# Shaping an antibody against a DUF3764 protein

A phenylalanine is the only aromatic residue in this site on a DUF3764 domain-containing protein from Alphaproteobacteria. It shares a mostly helical surface with aliphatic, polar and acidic side chains. Our binder is an antibody Fv. All structures and binding effects here are computed estimates that still await experimental confirmation.

Target: MIATFSFKISNSFDEWAAFYDNDISEKKDLLESLSIKPMFRASNVDAPDEVIICWETPNREIIEEFMAQNEANIAQSGHIIESTTLKFFQHS

Starting binder: VH: QVQLVESGGNVVQPGRSLRLSCTASGFTFSDSNMHWVRQAPDKGLEWVAIIFKDNDFRFYADSVKGRFTISRDNSKDTLYLQMNSLRAEDTAVYYCAKDSQEKSVLQGMDVWGQGTTVTVSS VL: DIQMTQSPSTLSASVGDRVTITCRASQSVSDKLAWYQQKPGKAPKLLIYKASTLQSGVPSRFSGSGSGTEFTLTISGLQPDDFATYYCQQYFPPITFGQGTKVEIK

Predicted complex (target, then binder):
């Protein structure tokens, strides 16, 4: 199952991405234990303050719990929490 | 000597609260993923909750979600289970367990305590 | 939740027998499966993790196999100490156990 996060950032993409990449690295063991696989991160070419993240996940609940419990940490990245759209996609 | 010792099991009425403790020794507690597992009389094992070493991330079985809270105090090497709104079906022996940490991922519960008994009856 | 179904529920065997216990998952768990032994009044003991890796100190007569949705625990040359209840466990949260298989003396 694929989870996508679309959101606004209050800083630059480079600043946000540095935080994101470091956080993923620090959480490597947790993500592996949950079978969460980060796939990509990107900025919107027409709106550079908009970011998309894509993760592979076993189910919705793991992603929803991870986000709920990690919200304060995510907010430190420049991620504007209220702007987040989370969607789930099935592999065919 | 790797050891886990549970305490706080008691006989209580439905709707009451109880707090279980699990004291750890012989390993680095703060680096461990920790579980609670329960077993009702003459029944199989039921996983209750996990707390991860990584920012104390927590997951619960659906049967206890919203009623039970797993927590830890790394300064006391102690795991806790706060059980609120207890029901008759929560009657069980409660074990704490340490997850094995080869390469710091979940692999299985390699150390268990002796268990503490919780009885919920009216 | 991923449901874990063990078969048989009870198994009668003699010392020296080869015993096979099956565990089926309602969806793929990859190799993230453990096997436990439990004796009455005692805590469970880890036997196998990652479906087939023997835990330190467990006799080599125990072996595990399988991946995805179907797994087996095999005891080759059953010993008196092996009469117990066996559980499989998948480790994707929410974590789930099989219902158990009791191995009894014939």
């Amino acid at each position: 199952m694929i989870a996508t996060f679309s959101f606004k950032i209050s800083n630059s993409f480079d600043e946000w991405a540095a935080f994101y990449d470091n956080d993923i690295s620090e959480k490597k063991d947790l993500l592996e234990s949950l079978s969460i696989k980060p796939m990509f991160r990107a900025s919107n070419v027409d709106a550079p303050d908009e970011v998309i993240i894509c993760w592979e996940t076993p189910n919705r609940e793991i992603i929803e719990e991870f986000m709920a419990q990690n919200e304060a940490n995510i907010a430190q990245s420049g991620h504007i929490i209220e702007s987040t759209t989370l969607k789930f996609f099935q592999h065919s | 000597q790797v050891q886990l010792v549970e305490s706080g099991g008691n006989v209580v009425q439905p709707g009451r609260s109880l707090r279980l403790s699990c004291t750890a020794s012989g390993f680095t507690f703060s680096d461990s993923n920790m579980h609670w597992v329960r077993q009702a009389p003459d029944k199989g094992l039921e996983w209750v909750a996990i707390i991860f070493k990584d920012n104390d991330f927590r997951f619960y079985a659906d049967s206890v979600k919203g009623r039970f809270t797993i927590s830890r105090d790394n300064s006391k090497d102690t795991l806790y289970l706060q059980m609120n709104s207890l029901r008759a079906e929560d009657t069980a022996v409660y074990y704490c367990a340490k997850d094995s940490q080869e390469k710091s991922v979940l692999q299985g519960m390699d150390v268990w305590g002796q268990g503490t008994t919780v009885t919920v009856s009216s | 939740d991923i449901q874990m179904t063990q078969s048989p529920s009870t198994l009668s065997a003699s010392v020296g027998d080869r015993v096979t216990i099956t565990c089926r998952a309602s969806q793929s768990v990859s190799d993230k499966l453990a096997w436990y032994q439990q004796k009455p009044g005692k805590a469970p003991k880890l036997l196998i993790y990652k479906a087939s890796t023997l835990q330190s100190g467990v006799p080599s007569r125990f072996s595990g196999s399988g991946s995805g949705t179907e797994f087996t625990l095999t005891i080759s040359g059953l010993q008196p100490d092996d009469f117990a209840t066996y559980y499989c466990q998948q480790y994707f949260p929410p974590i789930t156990f099989g219902q158990g298989t009791k191995v009894e003396i014939k």

H: and L: mark the binder's heavy and light chains, each numbered sequentially, and unprefixed residues belong to the target. Each variant is built on and compared with the reference, the best design so far.

## 1. H:p.Asp56Ser and H:p.Leu106Asn

This variant is predicted to bind about as strongly as the reference. Aspartate and serine at H:56 both only graze Gln69. In CDR-H3, H:Leu106 packs against Ser33 and makes a backbone hydrogen bond to it, whereas asparagine hardly reaches it. That contact may contribute little.

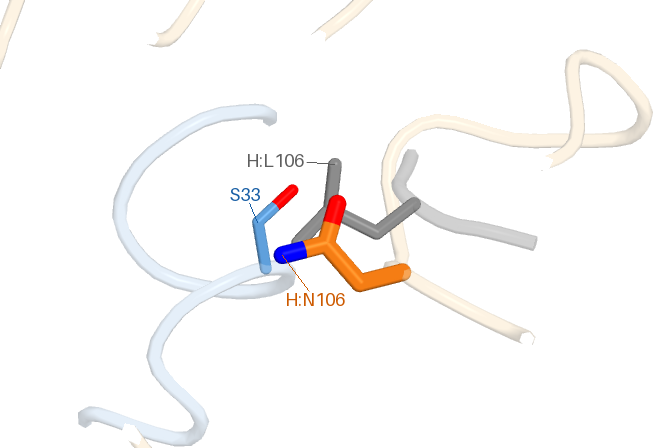
H:p.Leu106Asn beside Ser33, with the old side chain gray, the new one orange and target residues blue. Here and below, any dashes link polar atoms that lie close in one sampled model; the discussion ignores those that don't recur across predictions.

## 2. H:p.Asp54Glu and H:p.Leu106Tyr

Against the target, this variant is predicted to perform on par with the reference. H:Glu54 keeps the aspartate's packing on Leu30 but brings its negative charge near Asp29. H:Tyr106 finds no stable contact, and H:Val105 leaves Glu32. Again, losing the Ser33 contact seems tolerable.

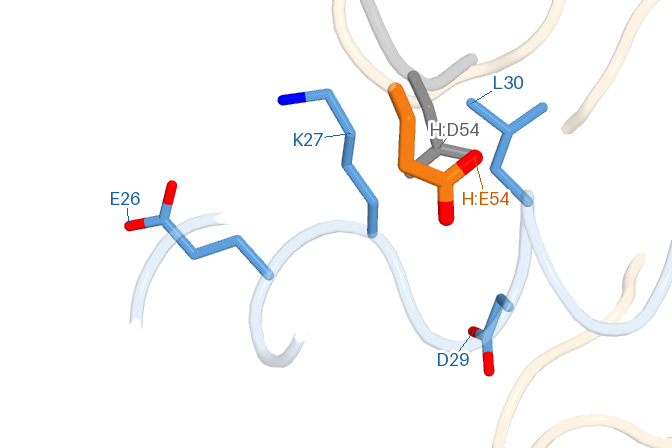
H:p.Asp54Glu with Glu26, Lys27, Asp29 and Leu30.

## 3. H:p.Asn55His

If we introduce this substitution, we expect steady binding. In CDR-H2, the asparagine only brushes Lys27, while the larger histidine ring rests against it. The added contact brings no evident benefit.

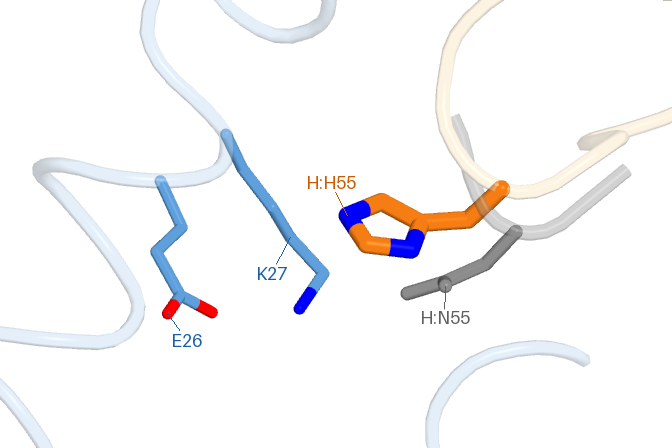
H:p.Asn55His near Glu26 and Lys27.

## 4. H:p.Phe59Pro

In the model, this variant engages the target less strongly than the reference. H:Phe59 lies against Leu34 and Glu65, but proline merely skims Ile62 and Gln69. H:Phe57 shifts from Lys27 and Asn70 toward Leu34, Ile62 and Glu65, and H:Asp54 loses Leu30. The shift apparently cannot replace the missing ring.

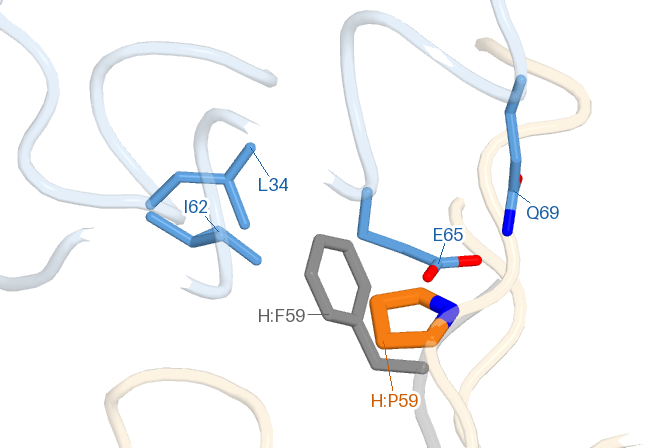
H:p.Phe59Pro with Leu34, Ile62, Glu65 and Gln69.

## 5. L:p.Phe92Tyr and L:p.Pro93Leu

Under these substitutions, interaction with the target is predicted to be favoured. In CDR-L3, L:Tyr92 retains the packing on Ser35 and Pro58. L:Leu93 trades proline's contact with Leu34 for a backbone hydrogen bond to Asn59, plausibly helped by a freer backbone. H:Phe57 moves toward Leu34 and Glu65, and H:Phe59 from Leu34 toward Glu61. We cannot divide the credit, and both substitutions enter the reference.

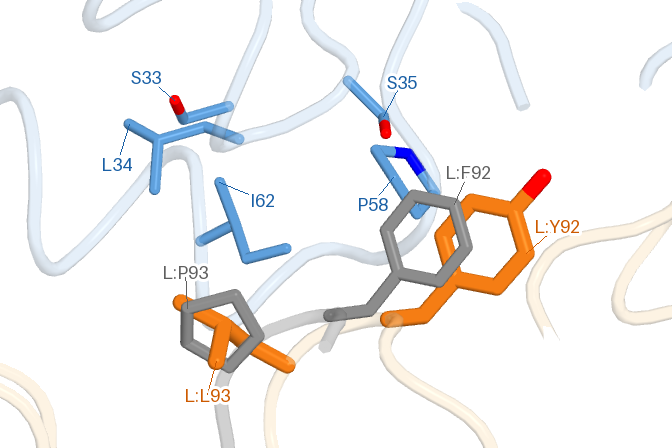
L:p.Phe92Tyr and L:p.Pro93Leu with Ser33, Leu34, Ser35, Pro58 and Ile62.

## 6. H:p.Asp54Phe and H:p.Asn55Glu

Compared with the reference, this variant's predicted binding is judged worse. H:Phe54 gives up Leu30 for Glu26 and Lys27. H:Glu55 forms a salt bridge with Lys27 but also approaches the like-charged Asp23. H:Phe52 and H:Phe57 lose Leu34, although H:Phe59 regains it. Repulsion or disturbed packing may outweigh the salt bridge.

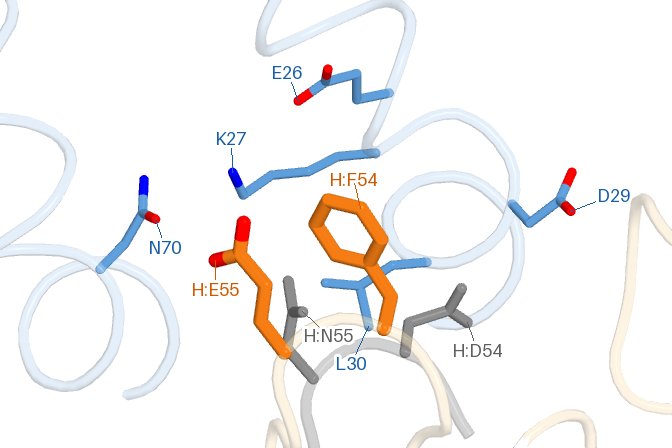
H:p.Asp54Phe and H:p.Asn55Glu with Glu26, Lys27, Asp29, Leu30 and Asn70.

## 7. H:p.Phe52Leu and L:p.Leu93Gln

This variant is predicted to bind less strongly. H:Phe52 spans Leu30, Ser33 and Leu34, while the smaller leucine reaches only Leu34. L:Gln93 lies against Pro58 and Asn59 but lacks the backbone hydrogen bond. Either loss could be responsible, and a new bond from L:Lys32 to the Glu32 backbone does not compensate.

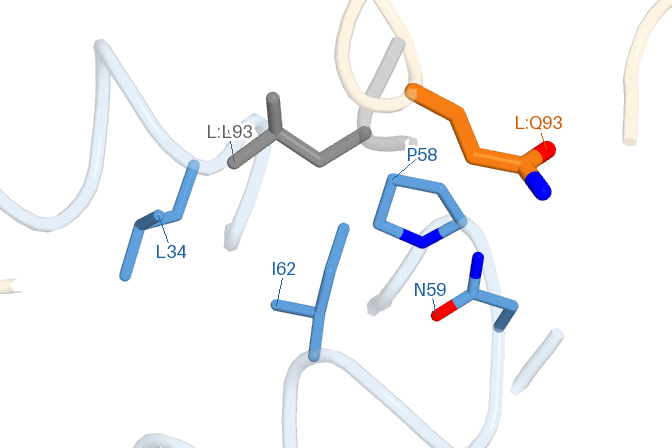
L:p.Leu93Gln with Leu34, Pro58, Asn59 and Ile62.

## 8. H:p.Phe57Gly and H:p.Phe59Pro

Against the target, this variant is predicted to perform far worse than the reference. H:Phe57 covers Leu30, Leu34, Glu65, Phe66 and Gln69, and H:Phe59 covers Glu61, Ile62 and Glu65. Without the two rings, the model cannot place the binder reliably, which suggests that together they anchor it.

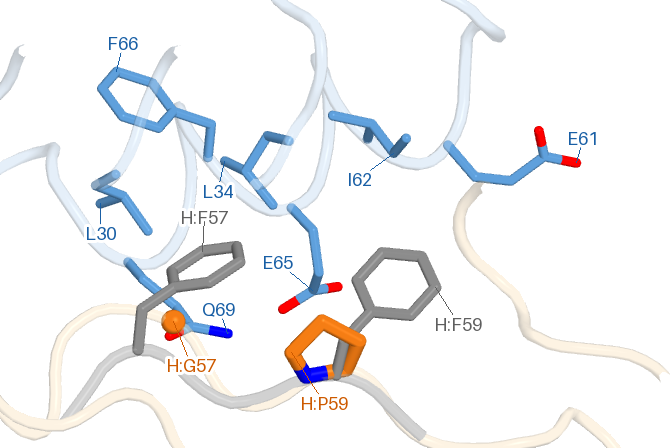
H:p.Phe57Gly and H:p.Phe59Pro laid onto the earlier pose, with Leu30, Leu34, Ile62, Glu65 and Phe66.

## 9. H:p.Phe59Asp and L:p.Lys32Glu

If we introduce this pair, we expect far looser binding. H:Asp59 replaces aromatic packing with a carboxylate close to Glu61 and Glu65, a likely source of repulsion. In CDR-L1, the lysine's faint contact with Ser35 disappears. Both substitutions make the binder more negative against an acidic surface, so both may contribute.

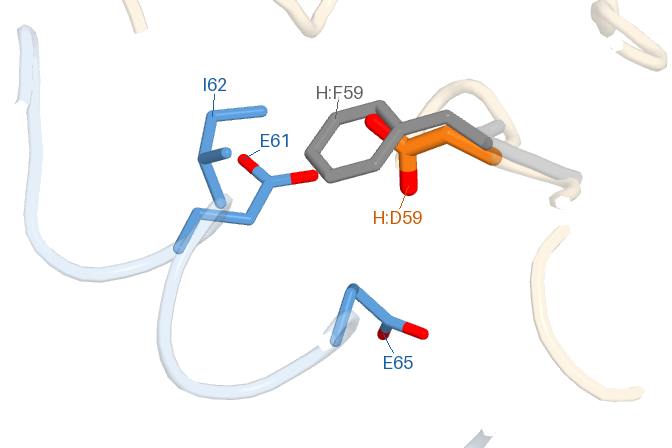
H:p.Phe59Asp with Glu61, Ile62 and Glu65.

## 10. H:p.Asn33Ser and H:p.Arg58Tyr

In the model, this variant engages the target as strongly as the reference. H:Ser33, in CDR-H1, loses a marginal contact with the target's Ser33. H:Tyr58 preserves the backbone hydrogen bond to Gln69 and adds packing against it, with no net gain for the pair.

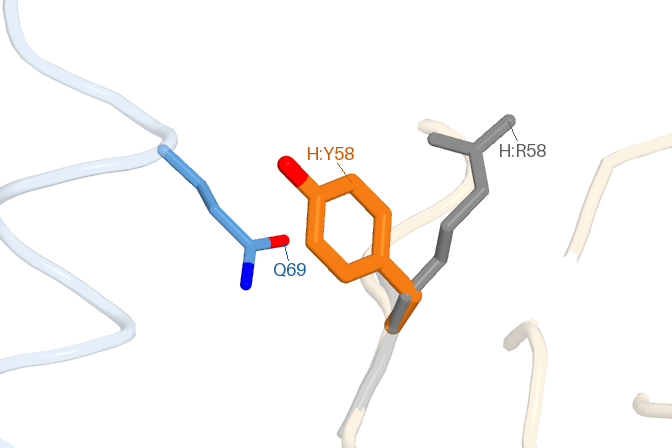
H:p.Arg58Tyr beside Gln69.

## 11. H:p.Arg58His

Under this substitution, interaction is predicted to be favoured. Like tyrosine, histidine keeps the backbone bond and packs on Gln69, but it also forms another hydrogen bond to that residue. A compact polar ring seems to suit the glutamine amide. H:Phe57 returns to Lys27 and Asn70, and H:Phe59 to Leu34. H:His58 joins the reference.

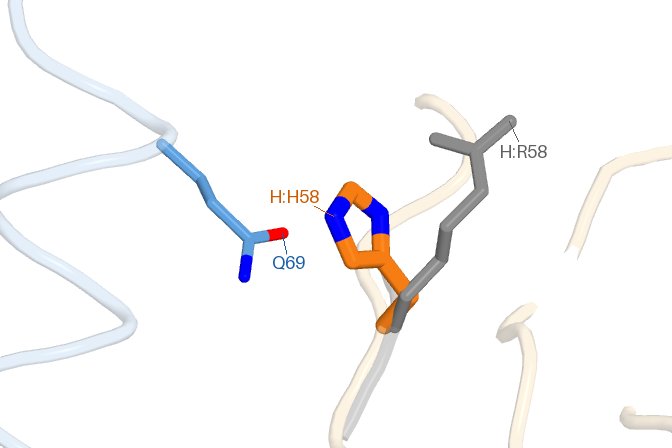
H:p.Arg58His beside Gln69.

## 12. H:p.Asn55Asp and L:p.Pro94Leu

Compared with the reference, this variant's predicted binding is judged far better. H:Asp55, like asparagine, only grazes Lys27. L:Pro94 has no stable contact, whereas leucine reaches the hydrophobic Ile62. L:Lys32 gains hydrogen bonds to Ser35 and the Glu32 backbone, and L:Tyr92 a backbone bond to Ser35, although H:Lys53 loses its salt bridge to Asp29. A better-seated light chain is a plausible explanation, but neither substitution is tested alone. Both are carried forward.

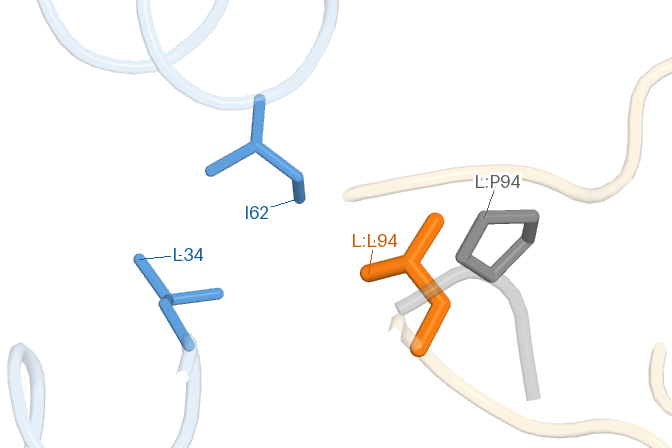
L:p.Pro94Leu with Leu34 and Ile62, the old binder laid onto the new pose.

## 13. H:p.Asp55Ile

This variant is expected to bind less strongly. Both side chains make only glancing contact with Lys27, so the contacts do not explain the loss. Aspartate may offer longer-range attraction to the lysine or support the loop's shape.

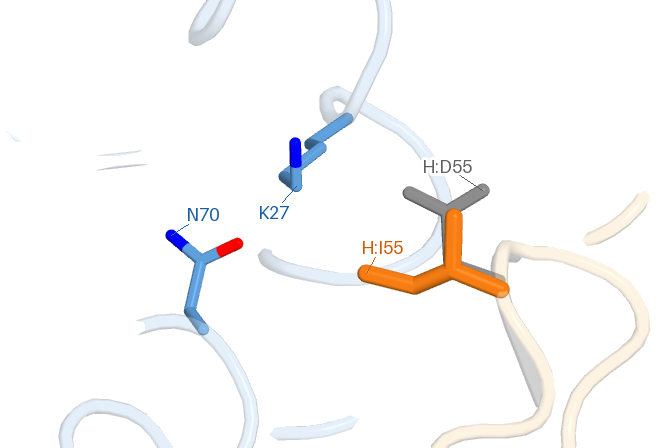
H:p.Asp55Ile near Lys27 and Asn70.

## 14. H:p.Val105His and L:p.Leu93Phe

Against the target, this variant is predicted to perform far worse than the reference. H:His105 keeps valine's contact with Asp29 but loses Glu32. L:Leu93 now packs on Pro58, Asn59 and Ile62, and phenylalanine loses Asn59. L:Lys32 loses both hydrogen bonds and L:Tyr92 leaves Pro58. H:Lys65 gains a salt bridge to Glu65, but H:Asp62 nears the like-charged Glu61. The bulkier rings may unseat the light chain.

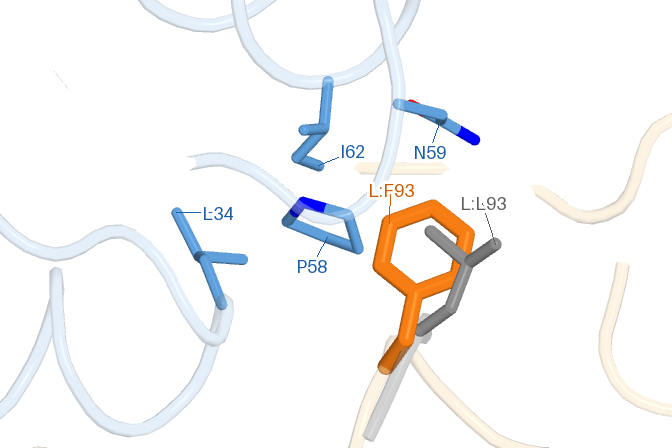
L:p.Leu93Phe with Leu34, Pro58, Asn59 and Ile62.

## 15. L:p.Leu93Arg

If we introduce this substitution, we expect looser binding. Arginine keeps Pro58 and Asn59 but loses Ile62, as does H:Phe59. Despite the acidic surroundings, this position seems to prefer a branched hydrophobic side chain to a positive charge.

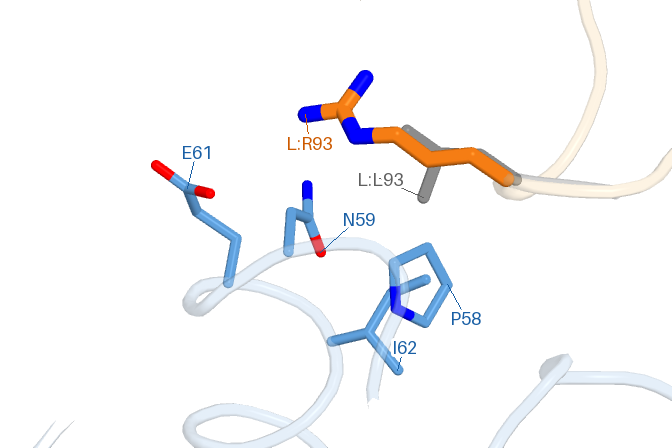
L:p.Leu93Arg with Pro58, Asn59, Glu61 and Ile62.

## What the target wants

The best design is variant 12, carrying H:p.Asn55Asp, H:p.Arg58His, L:p.Phe92Tyr, L:p.Pro93Leu and L:p.Pro94Leu. It is predicted to bind far better than the starting design, with a confidently modelled interface.

Final binder: VH: QVQLVESGGNVVQPGRSLRLSCTASGFTFSDSNMHWVRQAPDKGLEWVAIIFKDDDFHFYADSVKGRFTISRDNSKDTLYLQMNSLRAEDTAVYYCAKDSQEKSVLQGMDVWGQGTTVTVSS VL: DIQMTQSPSTLSASVGDRVTITCRASQSVSDKLAWYQQKPGKAPKLLIYKASTLQSGVPSRFSGSGSGTEFTLTISGLQPDDFATYYCQQYYLLITFGQGTKVEIK

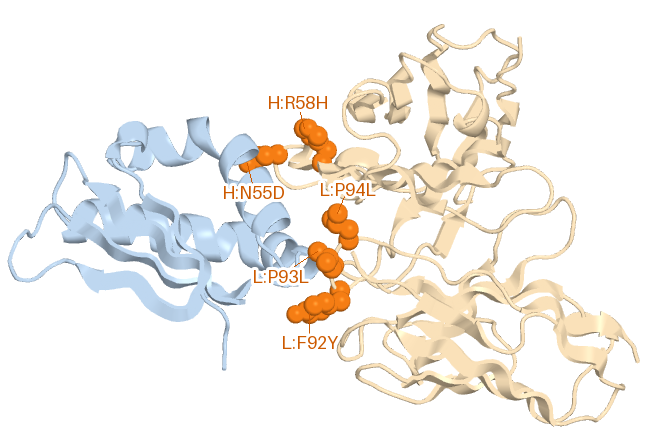
The final complex, with the target pale blue, the binder pale orange and side chains that differ from the start as orange spheres.

The predictions favour an aromatic core, with H:Phe52, H:Phe57 and H:Phe59 covering Leu30, Leu34, Ile62 and Phe66. Beside it, they favour histidine at H:58 for hydrogen bonding to Gln69, and aspartate over isoleucine at H:55. On the light chain, the favoured arrangement has leucines at L:93 and L:94 against Ile62, with L:Tyr92 and L:Lys32 bonding to Ser35, though several of these preferences rest on paired substitutions. H:106 appears more tolerant.

The predictions argue against removing the core rings, placing an acid beside Glu61 and Glu65, or replacing L:Leu93 with arginine. Added bulk at H:54, H:105 or L:93 also deserves caution, since aromatic rings there appear only in variants predicted to bind less well.